Target, a YozE SAM-like domain-containing protein from Sphingomonadaceae: MQPENDNGDSFGTWLLSQQDHEGWIGALAKAAKSDRRFPRAGDPDAVRKHLSEAQAEGDMFEAVDDAENLWINR

Starting antibody Fv: VH: QVQLVESGGGVVQPGRSLRLSCAASGFRFSKSNMHWVRQAPGKGLEWVAVISFDGKEKYSVDSVKGRFTISRDNSKNTLFLQMNSLRAEDTAVYYCAKKLITPEEFSNRFVWGQGTTVTVSS VL: QSVLTQPPSVSAAPGQKVTISCSGSSSDLENGYWSWYQQLPGTAPKLLIYDVNKRPSGIPDRFSGSKSGTSTTLGITGLQTGDEADYYCGTSDLLSAYLVFGGGTKLTVL

Folding the sequences together gives this model.
Amino acid sequence: MQPENDNGDSFGTWLLSQQDHEGWIGALAKAAKSDRRFPRAGDPDAVRKHLSEAQAEGDMFEAVDDAENLWINR
Amino acid sequence: QVQLVESGGGVVQPGRSLRLSCAASGFRFSKSNMHWVRQAPGKGLEWVAVISFDGKEKYSVDSVKGRFTISRDNSKNTLFLQMNSLRAEDTAVYYCAKKLITPEEFSNRFVWGQGTTVTVSS
Amino acid sequence: QSVLTQPPSVSAAPGQKVTISCSGSSSDLENGYWSWYQQLPGTAPKLLIYDVNKRPSGIPDRFSGSKSGTSTTLGITGLQTGDEADYYCGTSDLLSAYLVFGGGTKLTVL
């Protein structure tokens, strides 16, 4: 079963729609939009794996944690 | 304010060891990748090594592989460079550095301290 | 280690324009984000240009940057004697931890 939120959005797709969110979530969404390898259909762990392979700063991983909490709760 | 204060430099003979330290404040050290950069007298900047924010990944320039080891202690906000088998060509000012990013400006800006001087001479 | 090539020196008179080039040889550098640093005598290097063409607060608009492929250019117009310094290019990916620097260019204002 592919993990989706209550609106049927994968985490990757939902995150790309958060570019106007303040703080690190918005920054992550903007960076992801310009990243052709970003896992758009991925769950939070797929996004974390992508960030690890890109050697992202720890602030990005914290942004994923915060974004996951928002995504689950809509 | 980001502050990076390097220490541990000195004058040593070839073949000896030194350990450099960098005391960090004004940012979340445990969330930042950390770098060492050096500048030999009259020469340009040379990147030396990087360690990931969690310490799991380390990389260094080929000329120091096997001799220098980068490490960190996140509980003390301190970055280290263990320099073994020092050579005259390692003579340089050594800078502790980090990428400066903010949610508003997702850029590749680097900041560094004032440096600590290592002189390797016989 | 990667190599960025800069001319060792350039010179121009006060009021003139100068450009300083920086080129790489690796295709990995084509997508890099380029920076320029100014190092005045006896000081640590200072960020002058980041992300190819952006200026930090306090850097006058007579300093400019541009990029073409694996090459970048620093432009300085209205040269002043206080611009006499060493200039370094550098590059890295937006998310990558790796840094590459050029060898530096000494600017002399005559």

The site centres on the target's Gln55–Glu57 loop and its flanking helices, with a neighbouring helical patch around Trp24, Ala27 and Ala31. At the start, heavy chain (HC) Asn33 hydrogen-bonds to the loop, HC Arg28 pairs with Asp59 and Glu62, and CDR-H3 covers Trp24, while light chain (LC) Leu95 rests against Ala54.

Binder residues carry HC or LC, unprefixed residues are the target's, and numbering is sequential along each chain. Each variant is built on the template, the best design so far. All structures and binding changes here are computed by a model, not measured.

## Variant 1

Is predicted binding gained or reduced with HC F53I + HC K99Y + HC T102W?

Prediction: Greatly reduced.

In the template, HC Phe53 lies against Glu57, Gly58 and Phe61, while HC Lys99 grazes Glu57 and HC Thr102 grazes Trp24. The variant yields no reliable complex. Removing one ring and crowding two into CDR-H3 may spoil the fit, but the swaps cannot be judged separately.

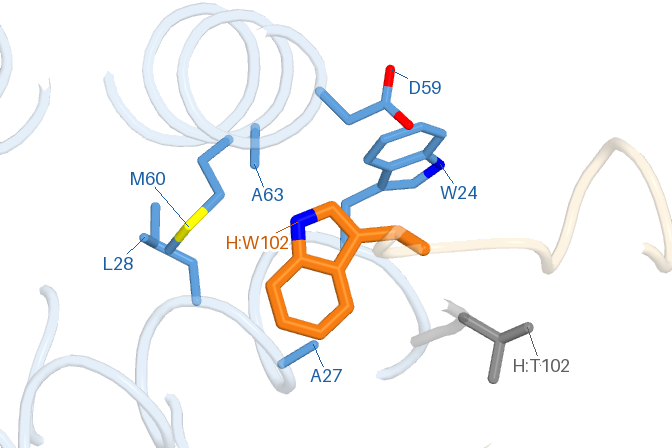
HC T102W near target Trp24, Ala27 and Met60, with the old side chain gray, the new one orange and target residues blue. Here and below, any dashes link polar atoms that lie close in one sampled model; the text counts only contacts that most of the models share.

## Variant 2

If HC P103W + LC S96T + LC A97T were the only differences from the template, would modelled binding stay the same?

Prediction: No, it would decrease.

HC Trp103 meets Gly23 and Trp24 as proline does, LC Thr96 still skims Ala54, and LC Thr97 adds a hydrogen bond to Gln55. These contacts do not explain the loss, though proline's rigidity may help shape CDR-H3.

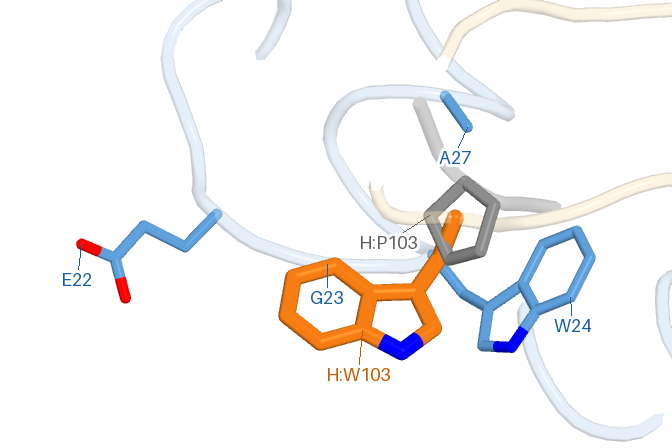
HC P103W with target Glu22, Gly23, Trp24 and Ala27.

## Variant 3

Does HC S52T + HC E57Q + LC V52G undermine what the template already does well?

Prediction: No, it builds on it by a wide margin and becomes the template.

HC Thr52 rests against Gln55, where serine has no lasting contact. HC Gln57 hydrogen-bonds to target Ser52 and Gln55, which the glutamate only brushes. An amide can donate a hydrogen bond to a backbone carbonyl, as a carboxylate cannot, which may explain its fit at target Ser52.

LC position 52 stays off the target. Elsewhere, LC Ala97 gains a backbone hydrogen bond with Ala54, and HC Tyr59 loses its bond to Gln55. The contacts point toward CDR-H2, but no swap is tested alone.

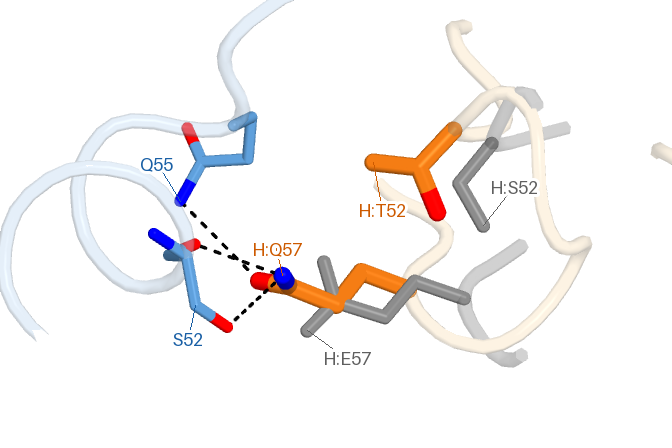
HC E57Q and HC S52T with target Ser52 and Gln55.

## Variant 4

Before HC N33D goes on the order sheet, should we expect it to hurt binding?

Prediction: Yes, binding suffers badly.

HC Asn33 hydrogen-bonds to the backbone of Gln55 and sits against Glu57. With aspartate, the complex cannot be placed reliably. The shape is nearly identical, so the likely trouble is a lost donor and a new negative charge beside Glu57.

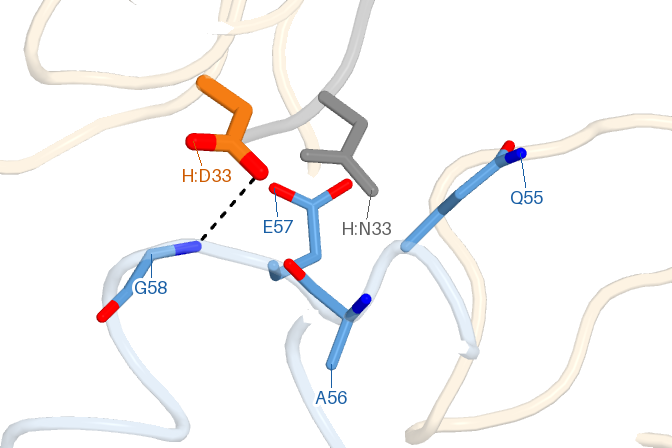
HC N33D with target Gln55, Ala56, Glu57 and Gly58.

## Variant 5

Is the LC D28Y variant a stronger binder in the model?

Prediction: No, it binds about as well, and the template stays.

LC Asp28, in CDR-L1, forms a salt bridge with Arg36, whereas tyrosine finds no steady partner. That peripheral charge pair apparently contributes little, as is common for salt bridges exposed to water.

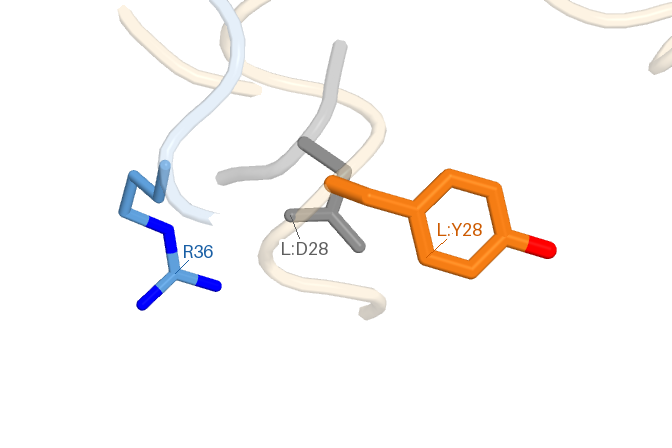
LC D28Y with target Arg36.

## Variant 6

Is the HC F53L variant predicted to be the better binder?

Prediction: No, it is worse.

The CDR-H2 phenylalanine lies against Glu57, Gly58 and Phe61. Leucine only skims Ala56, Glu57 and Gly58 and misses Phe61, and new contacts with Glu57 elsewhere do not compensate. Hydrophobicity alone seems insufficient without the ring's reach and flat face.

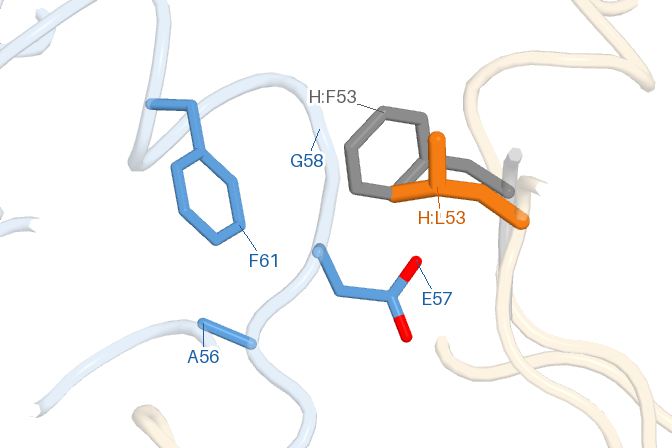
HC F53L with target Ala56, Glu57, Gly58 and Phe61.

## Variant 7

Is predicted binding gained or reduced with LC L94I?

Prediction: Gained, and the swap joins the template.

LC Leu94, in CDR-L3, contacts Ala27, Ala31 and Met60, while isoleucine only grazes the latter two. Its own contacts therefore do not explain the gain. HC Phe106 regains Ala31, however, so moving the side chain's branch may leave a neighbour room to settle.

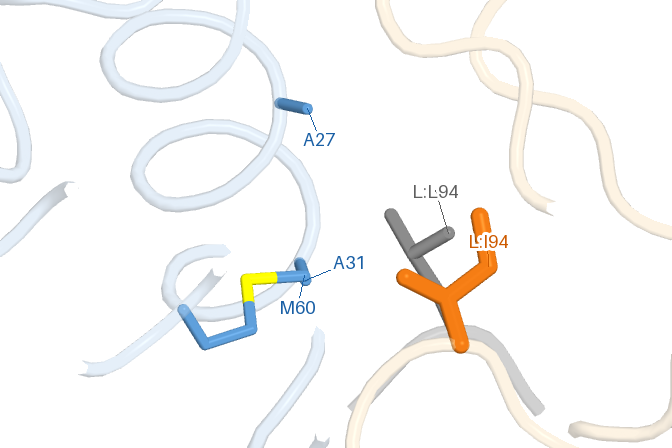
LC L94I with target Ala27, Ala31 and Met60.

## Variant 8

If only HC N33K + HC E104T + LC I94L separated a variant from the template, would modelled binding hold steady?

Prediction: No, it would fall sharply.

HC Lys33 keeps the hydrogen bonds to Gln55 and Glu57, but HC Phe53 loses Glu57, perhaps displaced by the longer side chain. HC position 104 has no steady contact either way. The LC swap reverses a favourable change, and neighbouring LC Leu95 loses Ala31 and Met60, so both chains may contribute.

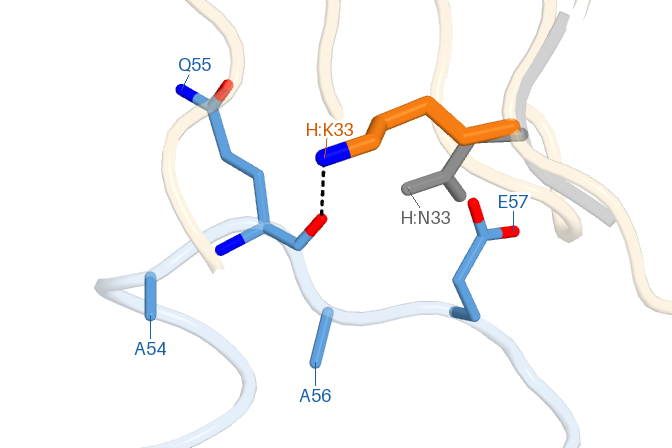
HC N33K with target Ala54, Gln55, Ala56 and Glu57.

## Variant 9

Does HC E105L + LC N53D + LC D93Y undermine the template's modelled hold on the target?

Prediction: Yes, it undermines it.

None of these positions steadily touches the target before or after. HC Phe106 loses Ala31, while HC Ile101 gains Glu57. Every swap alters charge, so an indirect effect is plausible, but the contacts leave the cause open.

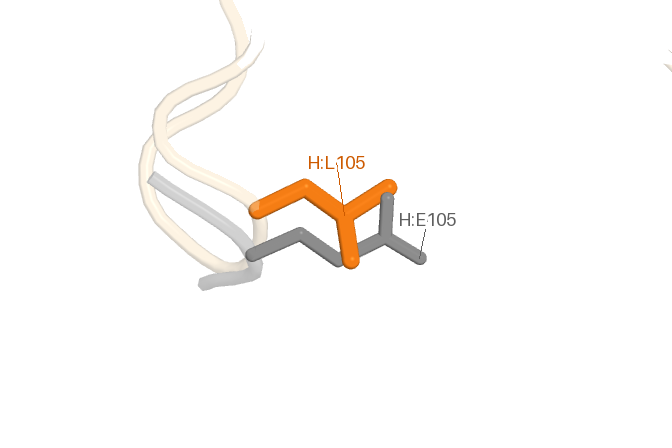
HC E105L, with no target residue close enough to draw.

## Variant 10

Before we order HC T102N + HC N108L + LC G52A, is it expected to hurt binding?

Prediction: No, it helps, and this variant becomes the template.

Neither the old nor the new residues make lasting target contacts, so the interface offers no explanation. The swaps may support the shapes of CDR-H3 and CDR-L2, though their separate contributions are unknown.

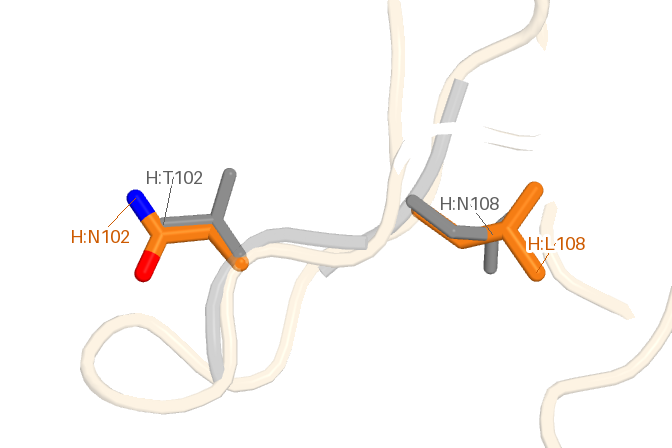
HC T102N and HC N108L, with no target residue close enough to draw.

## Variant 11

Is the HC R28Q + HC S32H + LC A97H variant a stronger binder in the model?

Prediction: No, it is far weaker.

Neutral HC Gln28 gives up arginine's salt bridges to Asp59 and Glu62. HC His32, like serine, only brushes the target, and LC His97 adds a hydrogen bond to Gln55. Lost charge pairing is a plausible cause, although the bulkier histidines may share responsibility.

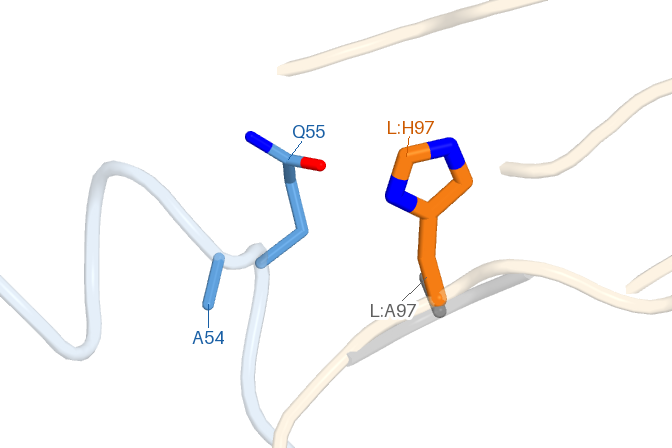
LC A97H with target Ala54 and Gln55.

## Variant 12

Is the HC I101P + HC E104D + LC S96G variant predicted to be the better binder?

Prediction: No, it is much worse.

HC Pro101 keeps the contact with Trp24. In this template HC Glu104 hydrogen-bonds to the backbone of Gly23, and the shorter aspartate loses that bond. LC Gly96 only grazes Ala54, which serine rests against. Proline restricts a backbone and glycine loosens it, so loop shape may also suffer.

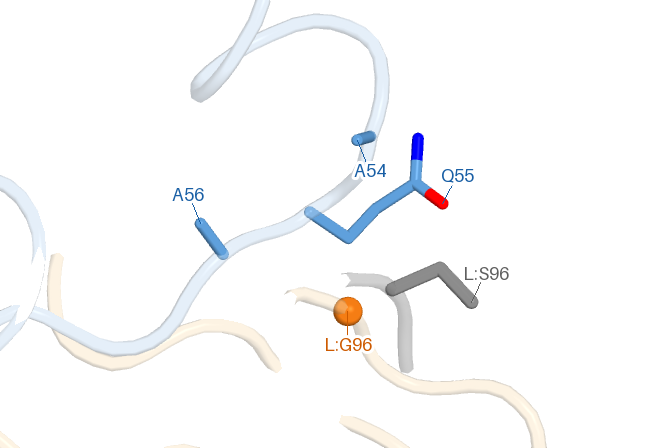
LC S96G with target Ala54, Gln55 and Ala56.

## Variant 13

With HC R28K + HC E104D + HC S107G as the only changes, would modelled binding remain the same?

Prediction: No, it would decrease.

HC Lys28 keeps the positive charge but loses the salt bridges, merely brushing Glu62. Arginine's broad guanidinium group may be better at spanning Asp59 and Glu62. HC Asp104 also loses the Gly23 bond, and HC position 107 stays off the target, so no single cause is established.

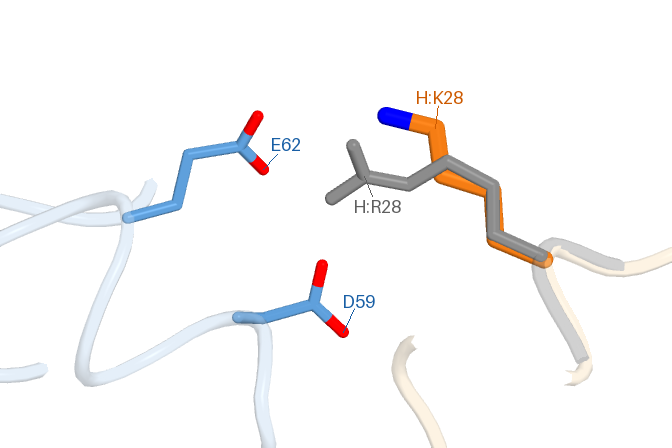
HC R28K with target Asp59 and Glu62.

## Variant 14

Does HC R28Y + HC P103R + HC E104H undermine what the template does well?

Prediction: Yes, it sets the design back.

HC Arg103 gains a salt bridge to Asp66 and a backbone hydrogen bond with Trp24, but gives up proline's contact with Gly23. HC Tyr28 loses Asp59 and Glu62, and HC His104 loses the Gly23 bond. The new charge pair apparently cannot repay the combined losses.

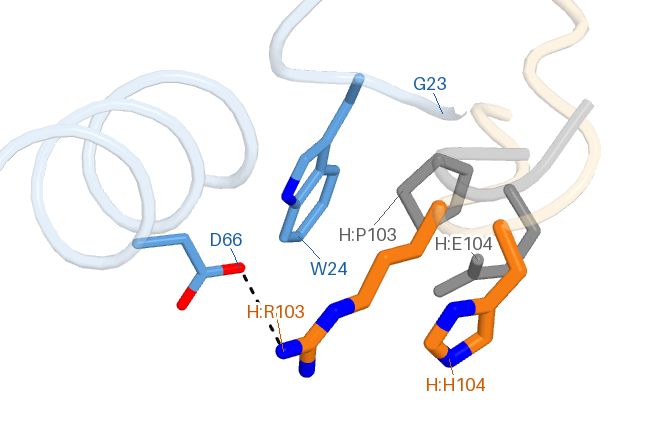
HC P103R and HC E104H with target Gly23, Trp24 and Asp66, the old binder laid onto the new pose.

## Variant 15

Before HC N33Y is ordered, should we expect it to hurt binding?

Prediction: Yes, binding suffers severely.

Tyrosine preserves asparagine's hydrogen bonds and adds packing against Gln55 and Ala56. However, HC Thr52 loses Gln55, and HC Gln57 loses its bonds to target Ser52 and Gln55. The ring seems to make its own contacts at the expense of CDR-H2.

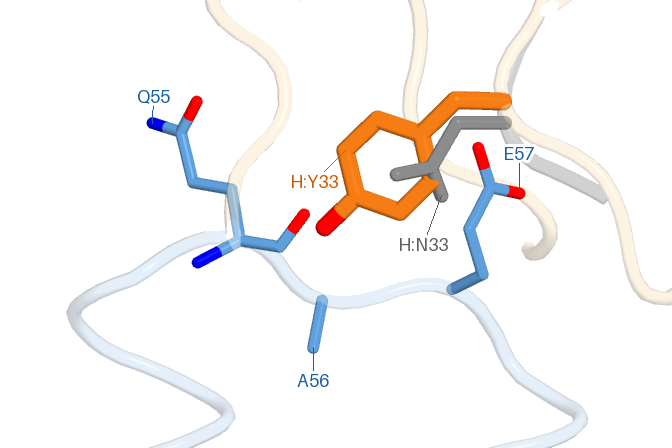
HC N33Y with target Gln55, Ala56 and Glu57.

## Variant 16

Is the HC F53R + HC Q57Y + LC S96Q variant a stronger binder in the model?

Prediction: No, it is much weaker.

These swaps replace the ring against Phe61, the amide bonded to target Ser52 and Gln55, and the small residue beside Ala54. No dependable complex emerges, so the new contacts are unknown. Disturbing so much of the interface together probably accounts for the fall.

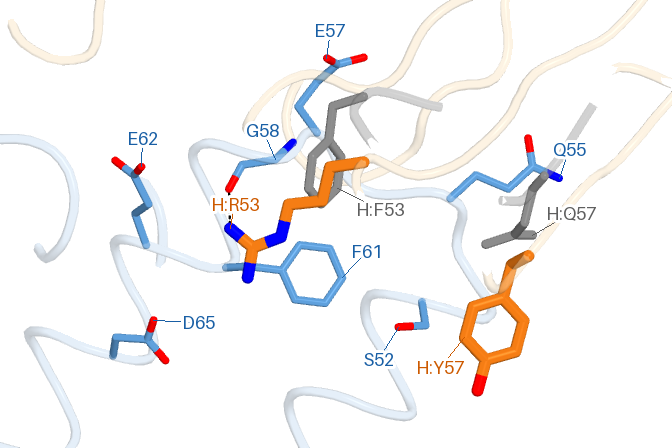
HC F53R and HC Q57Y with target Ser52, Gln55, Glu57 and Phe61.

## What the target wants

The best design is variant 10, which carries HC S52T + HC E57Q + HC T102N + HC N108L + LC V52A + LC L94I and is predicted to bind far better than the start.

Its sequence: VH: QVQLVESGGGVVQPGRSLRLSCAASGFRFSKSNMHWVRQAPGKGLEWVAVITFDGKQKYSVDSVKGRFTISRDNSKNTLFLQMNSLRAEDTAVYYCAKKLINPEEFSLRFVWGQGTTVTVSS VL: QSVLTQPPSVSAAPGQKVTISCSGSSSDLENGYWSWYQQLPGTAPKLLIYDANKRPSGIPDRFSGSKSGTSTTLGITGLQTGDEADYYCGTSDILSAYLVFGGGTKLTVL

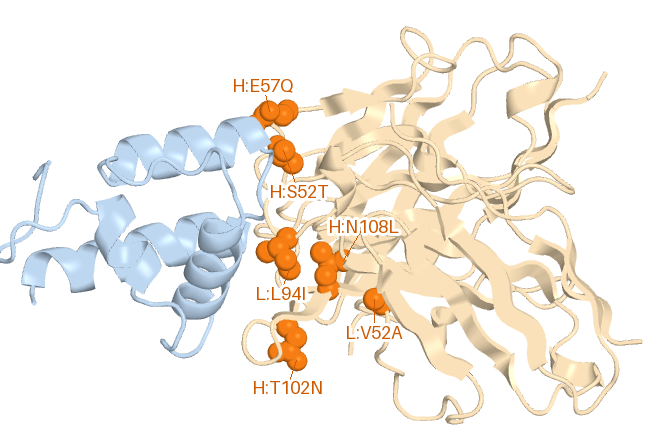
The final complex, with the target pale blue, the binder pale orange and side chains that differ from the start as orange spheres.

Around target Ser52 and the Gln55–Glu57 loop, the predictions favor modest, neutral, polar side chains: HC Asn33, HC Thr52 and HC Gln57. Along the next helix they favor an aromatic ring at HC 53 against Phe61, and arginine at HC 28 facing Asp59 and Glu62, although arginine is only ever replaced alongside other swaps.

Across Trp24, Ala27, Ala31 and Met60, the favored surface is nonpolar, supplied by HC Ile101, HC Pro103, HC Phe106, LC Ile94 and LC Leu95, with HC Glu104 long enough to reach the Gly23 backbone.

The predictions argue against charge or bulk at HC 33, against losing the ring at HC 53 and, less certainly, against adding or removing proline in CDR-H3. They also advise judging each new contact by what its neighbours lose, and treating loop positions away from the target as able to matter too.